A tyrosine in a loop of the target, a peptidase from Rhodobium, stood out at the binding site, where both a loop and a helix of an 82-residue minibinder met it. All structures and binding effects described here were predicted by computation, and none was measured in a laboratory.

Target sequence: MTEDDLELAGRIVSLGDNCEFGFVQRHLGLEPSGLLRWAIAWPENVIALLERIAAGDPLEGFFAFPGIEPYNAGMVREPVTGLLFHSQMRSSKDPETGVFSFQLPDDARREIHSTEESKFSYLLQKFQSTLRDEARLYVIRGTKKLTDAEISRVDMLLRGFNPGNRLLVQTADPERPGTFETRDDGILIGYVRQLATYVQADCYDREGWADLIKALRAELKAY

Starting binder: GRRRFSPEELEAIFDRGVFFLYFPFQFIVGGKDEDDLDEEEKEVLFAIQSLRFYAKFGQISFEEFVEIFEEILRLLEELASQ

The predicted pose of the binder on its target:
């Protein structure tokens, strides 16, 4: 990896749906902050988020107290966006009801919430600015649930913010890892040996991703 | 004797603990693709994922890890009883 390759890798913006690319960046020594970098973000929620930003929707109540919801012991669901975030607001499942509830009383939990609200509100503002301020490459995991219509919709929305924005759909092909194809509409399809799982997002195709970044750097230089 | 775990020893213990939960989970769901899991199965998957996340980022004490580990065991037992 050259310095130019690392510069590209640090400027790629993840659109989900898990933490795989966040770990790719981390293992290269890159720690760019990003709204979706460590989130669980379903394609329908990402598309809705992009549509609302494009419409000038202020996303009122984002990460608000008391609106934030427990999801599991270490995650919260943000109800304005539907995004799942890792949170220090721990919760437990009531064995009688099956419902998760926050462990701390509201006044103690407000301290943690305030810190996290500040962080995620900043990251939301940064995400919105990034979409418009300078052309970026965006990566979305091409799981079998991500439809071609969703891919095209994400690309259209990204280009609406900045015509130089590009979409990379990361997919698995064990026969050609570390390569990419360009669709007729300009969307990039990038190949790695396998997509990392949710639990093992840090166990990604290291060689495939390194080769893919090098190949993308060469393509983007051609502009 | 009684020793405190080093950061490296804690990471290894946490990693093994997560996989002690994840491997039985995979067996219970019959090796289903993550995309084919039902809502109850997803709840357990994301609990395991979240525990691994905090273990990898060093944002969890040993006591917190054990508490969450035990909760996930209860979720696995409930899932397997079906």
């Amino acid at each position: 990896m050259t310095e130019d390759d690392l510069e590209l890798a640090g400027r790629i913006v993840s659109l989900g749906d898990n933490c795989e690319f966040g770990f790719v960046q981390r293992h290269l020594g890159l720690e760019p902050s990003g709204l979706l970098r460590w989130a669980i973000a379903w394609p329908e929620n990402v598309i809705a988020l992009l549509e609302r930003i494009a419409a000038g929707d202020p996303l009122e109540g984002f990460f608000a107290f008391p609106g934030i919801e427990p999801y599991n012991a270490g995650m919260v669901r943000e109800p304005v966006t539907g995004l799942l975030f890792h949170s220090q607001m721990r919760s437990s499942k009531d064995p009688e009801t099956g419902v998760f509830s926050f462990q701390l009383p509201d006044d103690a939990r407000r301290e943690i919430h305030s810190t996290e609200e500040s962080k995620f509100s900043y990251l939301l503002q940064k995400f919105q600015s990034t979409l418009r301020d300078e052309a970026r490459l965006y990566v979305i995991r091409g799981t079998k649930k991500l439809t071609d219509a969703e891919i095209s919709r994400v690309d259209m929305l990204l280009r609406g913010f900045n015509p130089g924005n590009r979409l990379l759909v990361q997919t698995a092909d064990p026969e050609r890892p570390g390569t990419f194809e360009t669709r007729d509409d300009g969307i990039l399809i990038g190949y790695v040996r396998q997509l990392a799982t949710y639990v093992q997002a840090d166990c990604y195709d290291r060689e495939g991703w390194a080769d893919l970044i090098k190949a993308l750097r060469a393509e983007l230089k051609a502009y | 004797g009684r020793r405190r775990f080093s950061p490296e020893e804690l990471e290894a213990i946490f990693d093994r603990g997560v996989f002690f939960l994840y491997f039985p989970f995979q067996f219970i769901v019959g090796g289903k693709d993550e995309d084919d899991l039902d809502e109850e199965e997803k709840e357990v998957l994301f609990a395991i994922q979240s525990l691994r996340f905090y273990a990898k980022f060093g944002q969890i004490s040993f006591e917190e890890f054990v508490e969450i580990f035990e909760e996930i065991l209860r979720l696995l037992e409930e899932l397997a009883s079906q």

That tyrosine was Y198. The binder's second helix ran past it and the target's W42, H86 and W38, while an acidic binder loop faced the target's K144 and K145. Below, every changed residue belongs to the binder, and the partners it touches belong to the target.

The first mutant carried F57M in helix 2, where the phenylalanine had rested against F23, R26 and W38. The modelled interaction got stronger, making this the running best. Methionine kept R26 and W38, and the binder's S50 gained a hydrogen bond to H86. A flexible hydrophobic chain may have let the helix settle better than a rigid ring did.

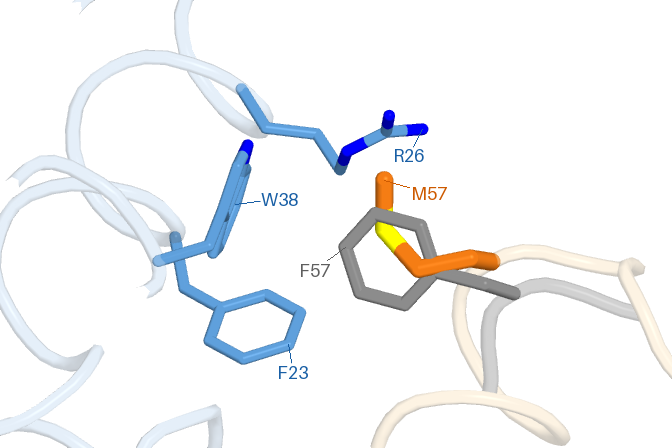
F57M beside target F23, R26 and W38, with the old side chain gray, the new one orange and target residues blue. Throughout, dashed lines are the polar contacts of just the one model drawn; some don't hold up in repeat predictions, and the text doesn't count them.

Next came L45V, F46L and Y54F in helix 2, with F68 replacing isoleucine in helix 3 (I68F). L45 had touched Y198 and V199, and F46 had sat among I40, W42, Y71 and Y198. Y54 had met H86 and hydrogen-bonded to the S87 backbone, while I68 had touched R90. The combination was superior by the score and became the running best. L46 kept the same hydrophobic neighbours, V45 only grazed its partners, F54 lay along H86, S87 and Q88, and F68 reached A73, G74 and R90. Broader packing by the two rings may have helped, though no change was tested alone.

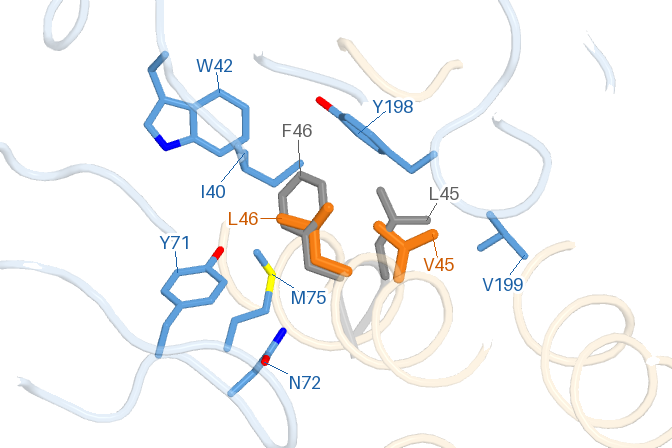
F46L and L45V with target I40, W42, Y71, Y198 and V199.

Y22R, D35N, E64Y and F68M were tried together. Y22, in helix 1, had lain against V199 and Q200, and the loop residue D35 had hydrogen-bonded to K144 and K145. In helix 3, E64 had formed a salt bridge with R90, and F68 had covered A73, G74 and R90. This mutant was predicted to weaken binding. R22 gained a hydrogen bond to Q200, but N35 lost its bonds, Y64 merely leaned on R90, and M68 kept only A73. The scattered losses probably outweighed the gain.

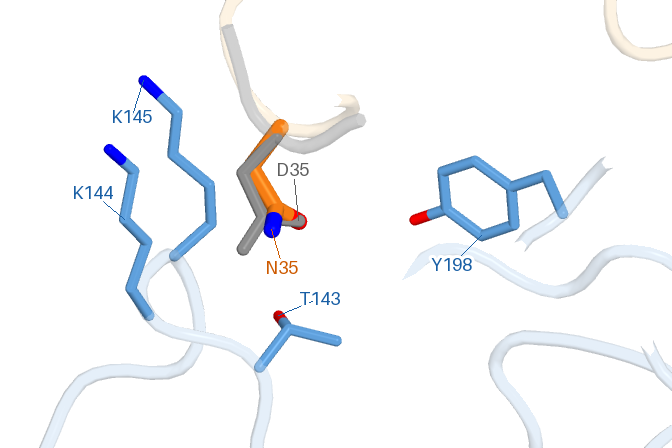
D35N near target T143, K144, K145 and Y198.

Another mutant combined F19L, Y22F, E43V and E64W. F19, in helix 1, had lacked a steady partner; Y22 had touched V199 and Q200; E43, in helix 2, had contacted Y71 and N72; and E64 had paired with R90. The score was about level, so the running best stayed. V43 added contact with F100, and W64 lay against Q88 and R90, perhaps offsetting the lost salt bridge.

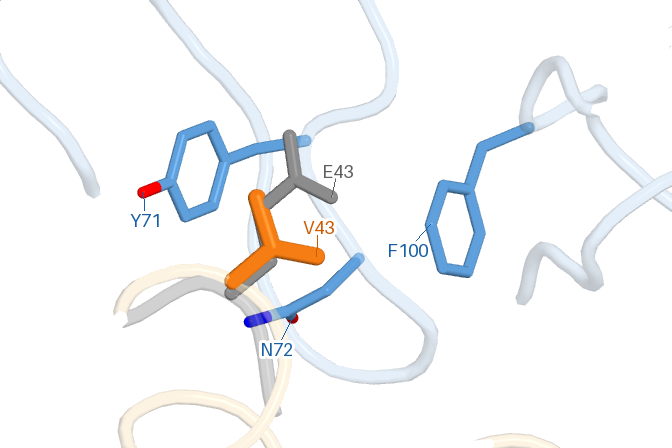
E43V with target Y71, N72 and F100.

D35E lengthened the loop aspartate that had bonded to K144 and K145. Predicted binding was essentially unchanged. Glutamate kept hydrogen bonds to both lysines and also reached T143, suggesting that either acid could serve here.

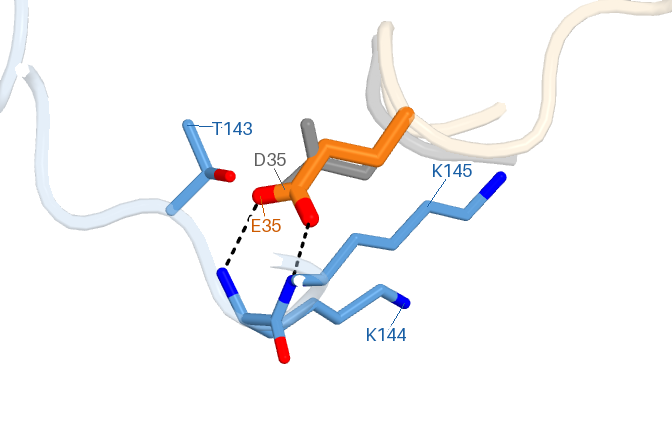
D35E beside target T143, K144 and K145.

L73E placed a charge in helix 3, at a leucine with no lasting target contact. The modelled interaction held steady. Glutamate found no partner either, which probably explained the indifference.

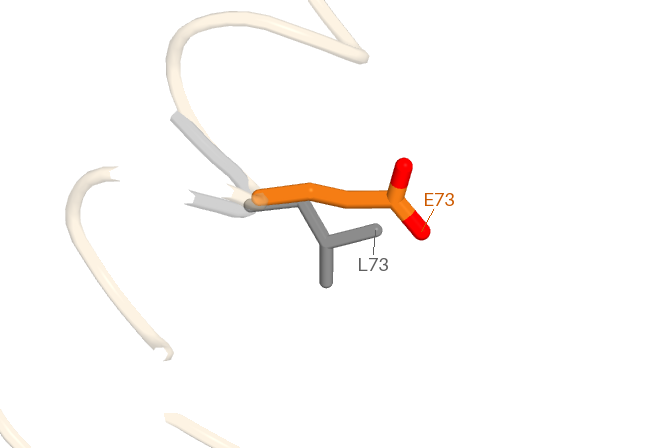
L73E, with no target residue close enough to be drawn.

E40R, F53H and F54P altered helix 2, and Q59M the loop after it. E40 had paired with K93, F53 had pressed on W38 and H86, F54 had spanned H86 to Q88, and the Q59 backbone had bonded to Q88. The modelled interaction got far weaker. R40 lost the salt bridge and P54 hardly reached H86, although H53 hydrogen-bonded to H86 and M59 kept its backbone bond. Proline was a plausible culprit, since it removed an aromatic surface and tends to disrupt helices, but its effect was not isolated.

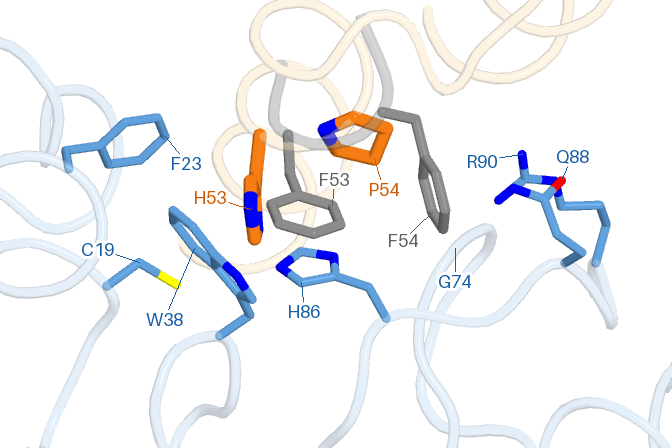
F53H and F54P with target C19, F23, W38, H86 and Q88.

E34D shortened a loop glutamate that had touched T197 and Y198 and hydrogen-bonded to the Y198 backbone. By the score, it was comparable to the running best. Aspartate preserved those contacts, so the extra length seemed unnecessary.

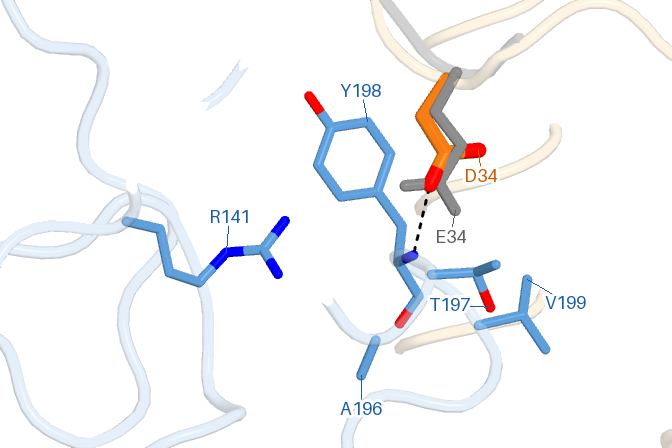
E34D near target R141, T197, Y198 and V199.

F19N, D35E, K42E and F68M followed. F19 had made no steady contact, D35 had held K144 and K145, K42 in helix 2 had sat near the similarly charged K145, and F68 had covered A73, G74 and R90. Predicted binding stayed about the same. E42 formed a salt bridge with K145 and touched W42, while M68 lost R90 and E35 lost its hydrogen bond to K145. Gains and losses may have cancelled, or each may have mattered little.

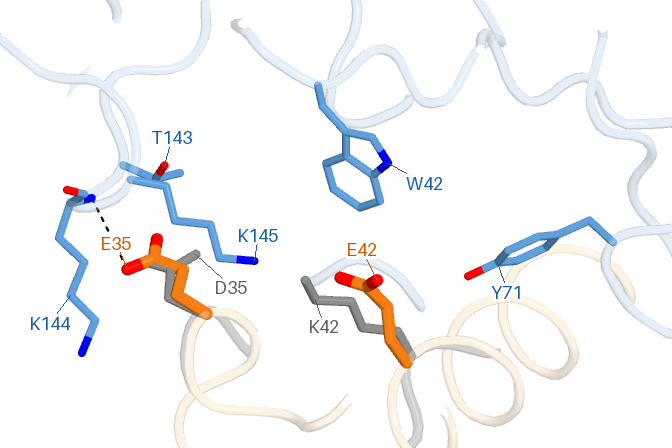
D35E and K42E with target W42, T143, K144 and K145.

Q59Y replaced the loop glutamine whose backbone had bonded to Q88. The mutant was neither superior nor inferior by the score. The bond survived, presumably because it did not depend on the side chain.

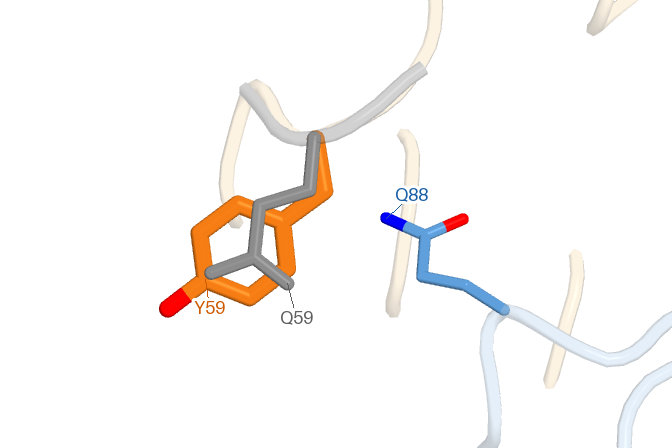
Q59Y beside target Q88.

Y22F, E43D, S50R and E71R spanned all three helices. Y22 had touched V199 and Q200, and E43 had met Y71 and N72. S50, in helix 2, had hydrogen-bonded to H86 and the G74 backbone, while E71, in helix 3, had touched S92 and bonded to the K93 backbone. The set was predicted to weaken binding greatly. The binder could no longer be placed reliably, leaving no contacts to interpret. Arginine may have been too large for the serine's space, though the other changes could have contributed.

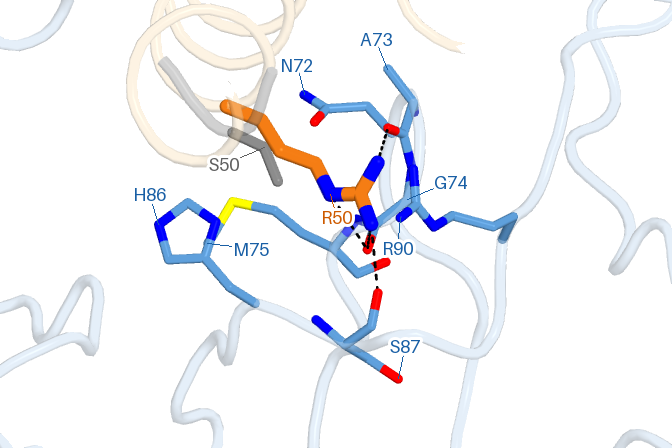
S50R among target N72, G74, M75, H86 and S87.

Y22L, V45L, S50N and Q59Y made up the next mutant. Y22 had rested on V199 and Q200, V45 had grazed Y198 and V199, S50 had linked G74 and H86, and Q59 had bonded to Q88. It was inferior by the score. N50 kept the serine's hydrogen bonds and L45 packed more fully, but L22 lost Q200, Y59 lost its bond, and the binder's L46 left Y198. The larger side chains at 45 and 50 might together have shifted helix 2.

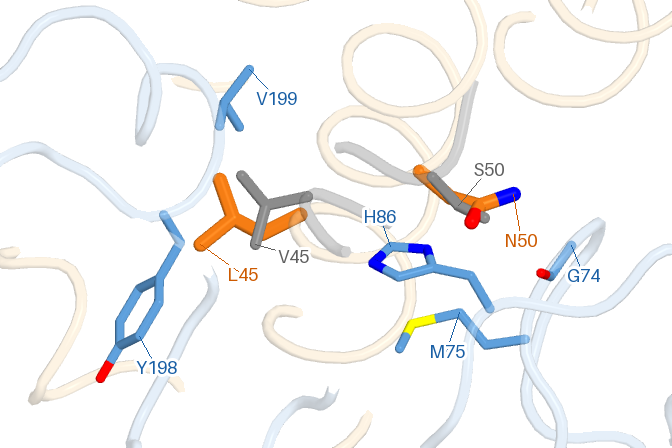
S50N and V45L with target G74, M75, H86, Y198 and V199.

F19L, E34Q, D35I and L46D came together. F19 had lacked a partner, E34 and D35 had bonded to the backbones of Y198 and K144, and L46 had nestled among I40, W42, Y71 and Y198. The modelled interaction got weaker. D46 hydrogen-bonded to both tyrosines but lost I40 and W42, and Q34 and I35 made none of the former loop bonds. Putting a charge in hydrophobic surroundings was probably costly, as loosening the loop may also have been.

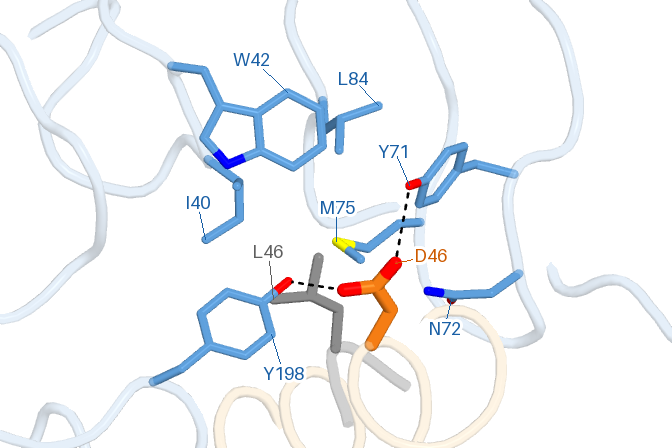
L46D among target I40, W42, Y71, M75 and Y198.

Y22R was then combined with D33L, D36A and E64I. Y22 had touched V199 and Q200; in the loop, D33 had brushed K144 and D36 had formed a salt bridge with it; E64 had paired with R90. Binding was predicted to weaken. R22 hydrogen-bonded to Q200, but both salt bridges vanished. Removing acids opposite basic target residues was a likely cause, although the arginine could have shared the blame.

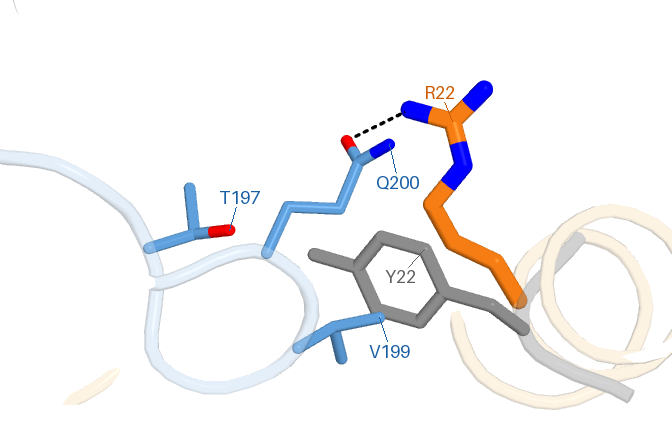
Y22R near target T197, V199 and Q200.

Another set comprised D33T, E34W, K42E and F68P. D33 had skimmed K144, E34 had held T197 and Y198, K42 had lain near K145, and F68 had covered A73, G74 and R90. This mutant was far inferior by the score, and no dependable arrangement of the complex emerged. Proline in helix 3 or bulky tryptophan in the loop seemed more suspect than K42E, which had appeared earlier in a neutral mutant.

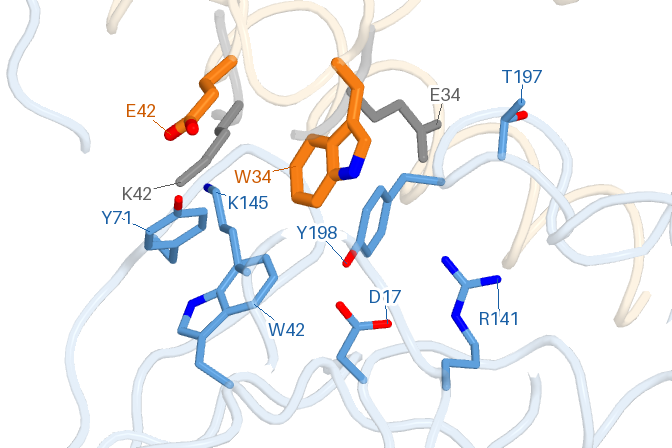
E34W and K42E with target W42, R141, K145, T197 and Y198.

L75Q put a polar side chain in helix 3, where leucine had leaned on K93 and F100. The modelled interaction was much the same. Glutamine touched both residues, so this spot apparently did not require a hydrophobic group.

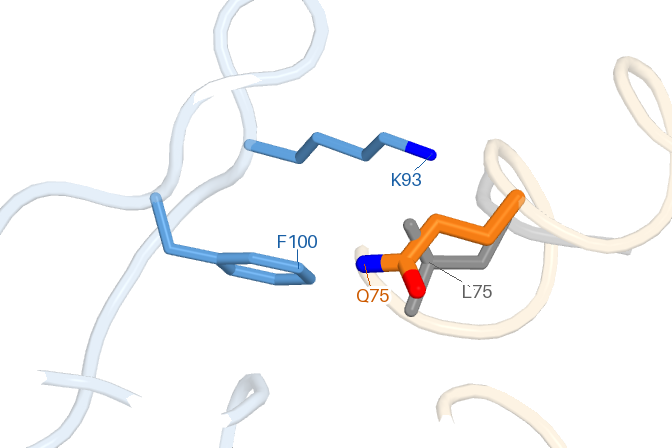
L75Q beside target K93 and F100.

Y22F, on its own, removed the hydroxyl from the ring that had lain against V199 and Q200. Predicted binding hardly moved. Phenylalanine retained V199 and lost Q200, suggesting that the hydroxyl was dispensable.

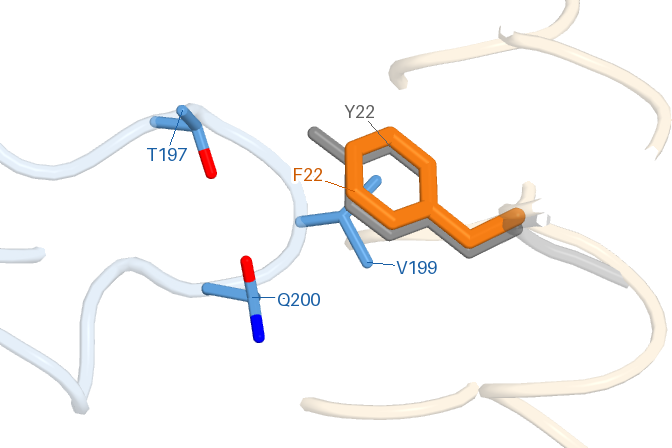
Y22F with target T197, V199 and Q200.

K42I, I48L, I60V and E78Q were applied together. In helix 2, K42 had neighboured K145 and I48 had touched V199; the loop residue I60 had brushed R90; and E78, in helix 3, had paired with K93. The score showed no clear difference. I42 met W42 and L48 kept V199, while V60 lost contact and Q78 gave up the salt bridge. Relief of charge repulsion may have balanced those losses.

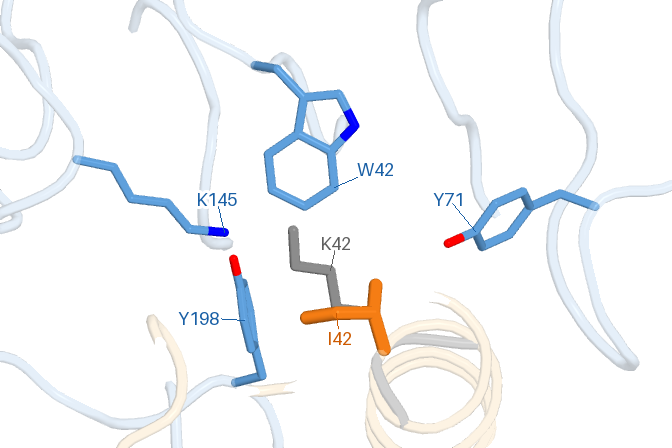
K42I near target W42, Y71, K145 and Y198.

The best design overall was the second mutant, which carried F57M forward and added L45V, F46L, Y54F and I68F. It was far superior to the starting binder by the score, and its interface was predicted with confidence.

Final binder: GRRRFSPEELEAIFDRGVFFLYFPFQFIVGGKDEDDLDEEEKEVVLAIQSLRFFAKMGQISFEEFVEFFEEILRLLEELASQ

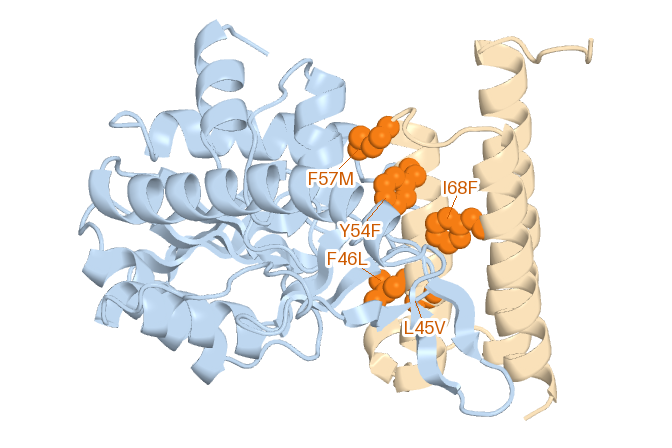
The final complex, with the target pale blue, the binder pale orange and side chains that differ from the start as orange spheres.

The predictions favored a binder whose second helix carried the interface with hydrophobic side chains: leucine at 46 against the target's I40, W42, Y71 and Y198, phenylalanines at 53 and 54 around H86, and methionine at 57 beside W38. A small serine at 50 linked the target's G74 and H86, and phenylalanine at 68 extended the packing from helix 3. Of the retained changes, only F57M was shown to help by itself.

Around that core, the favored design kept acids at binder positions 34 to 36, facing the target's Y198, K144 and K145, and at 64, facing R90. Either acid served at 34 or 35, and tyrosine or phenylalanine at 22, while 59, 73 and 75 each tolerated a substitution. The things to avoid, all inferred from mutants with several changes, were proline within the contacting helices, a charge at 46, a larger side chain at 50, loss of the ring at 22, and stripping the acids from the loop that faced the target's lysines.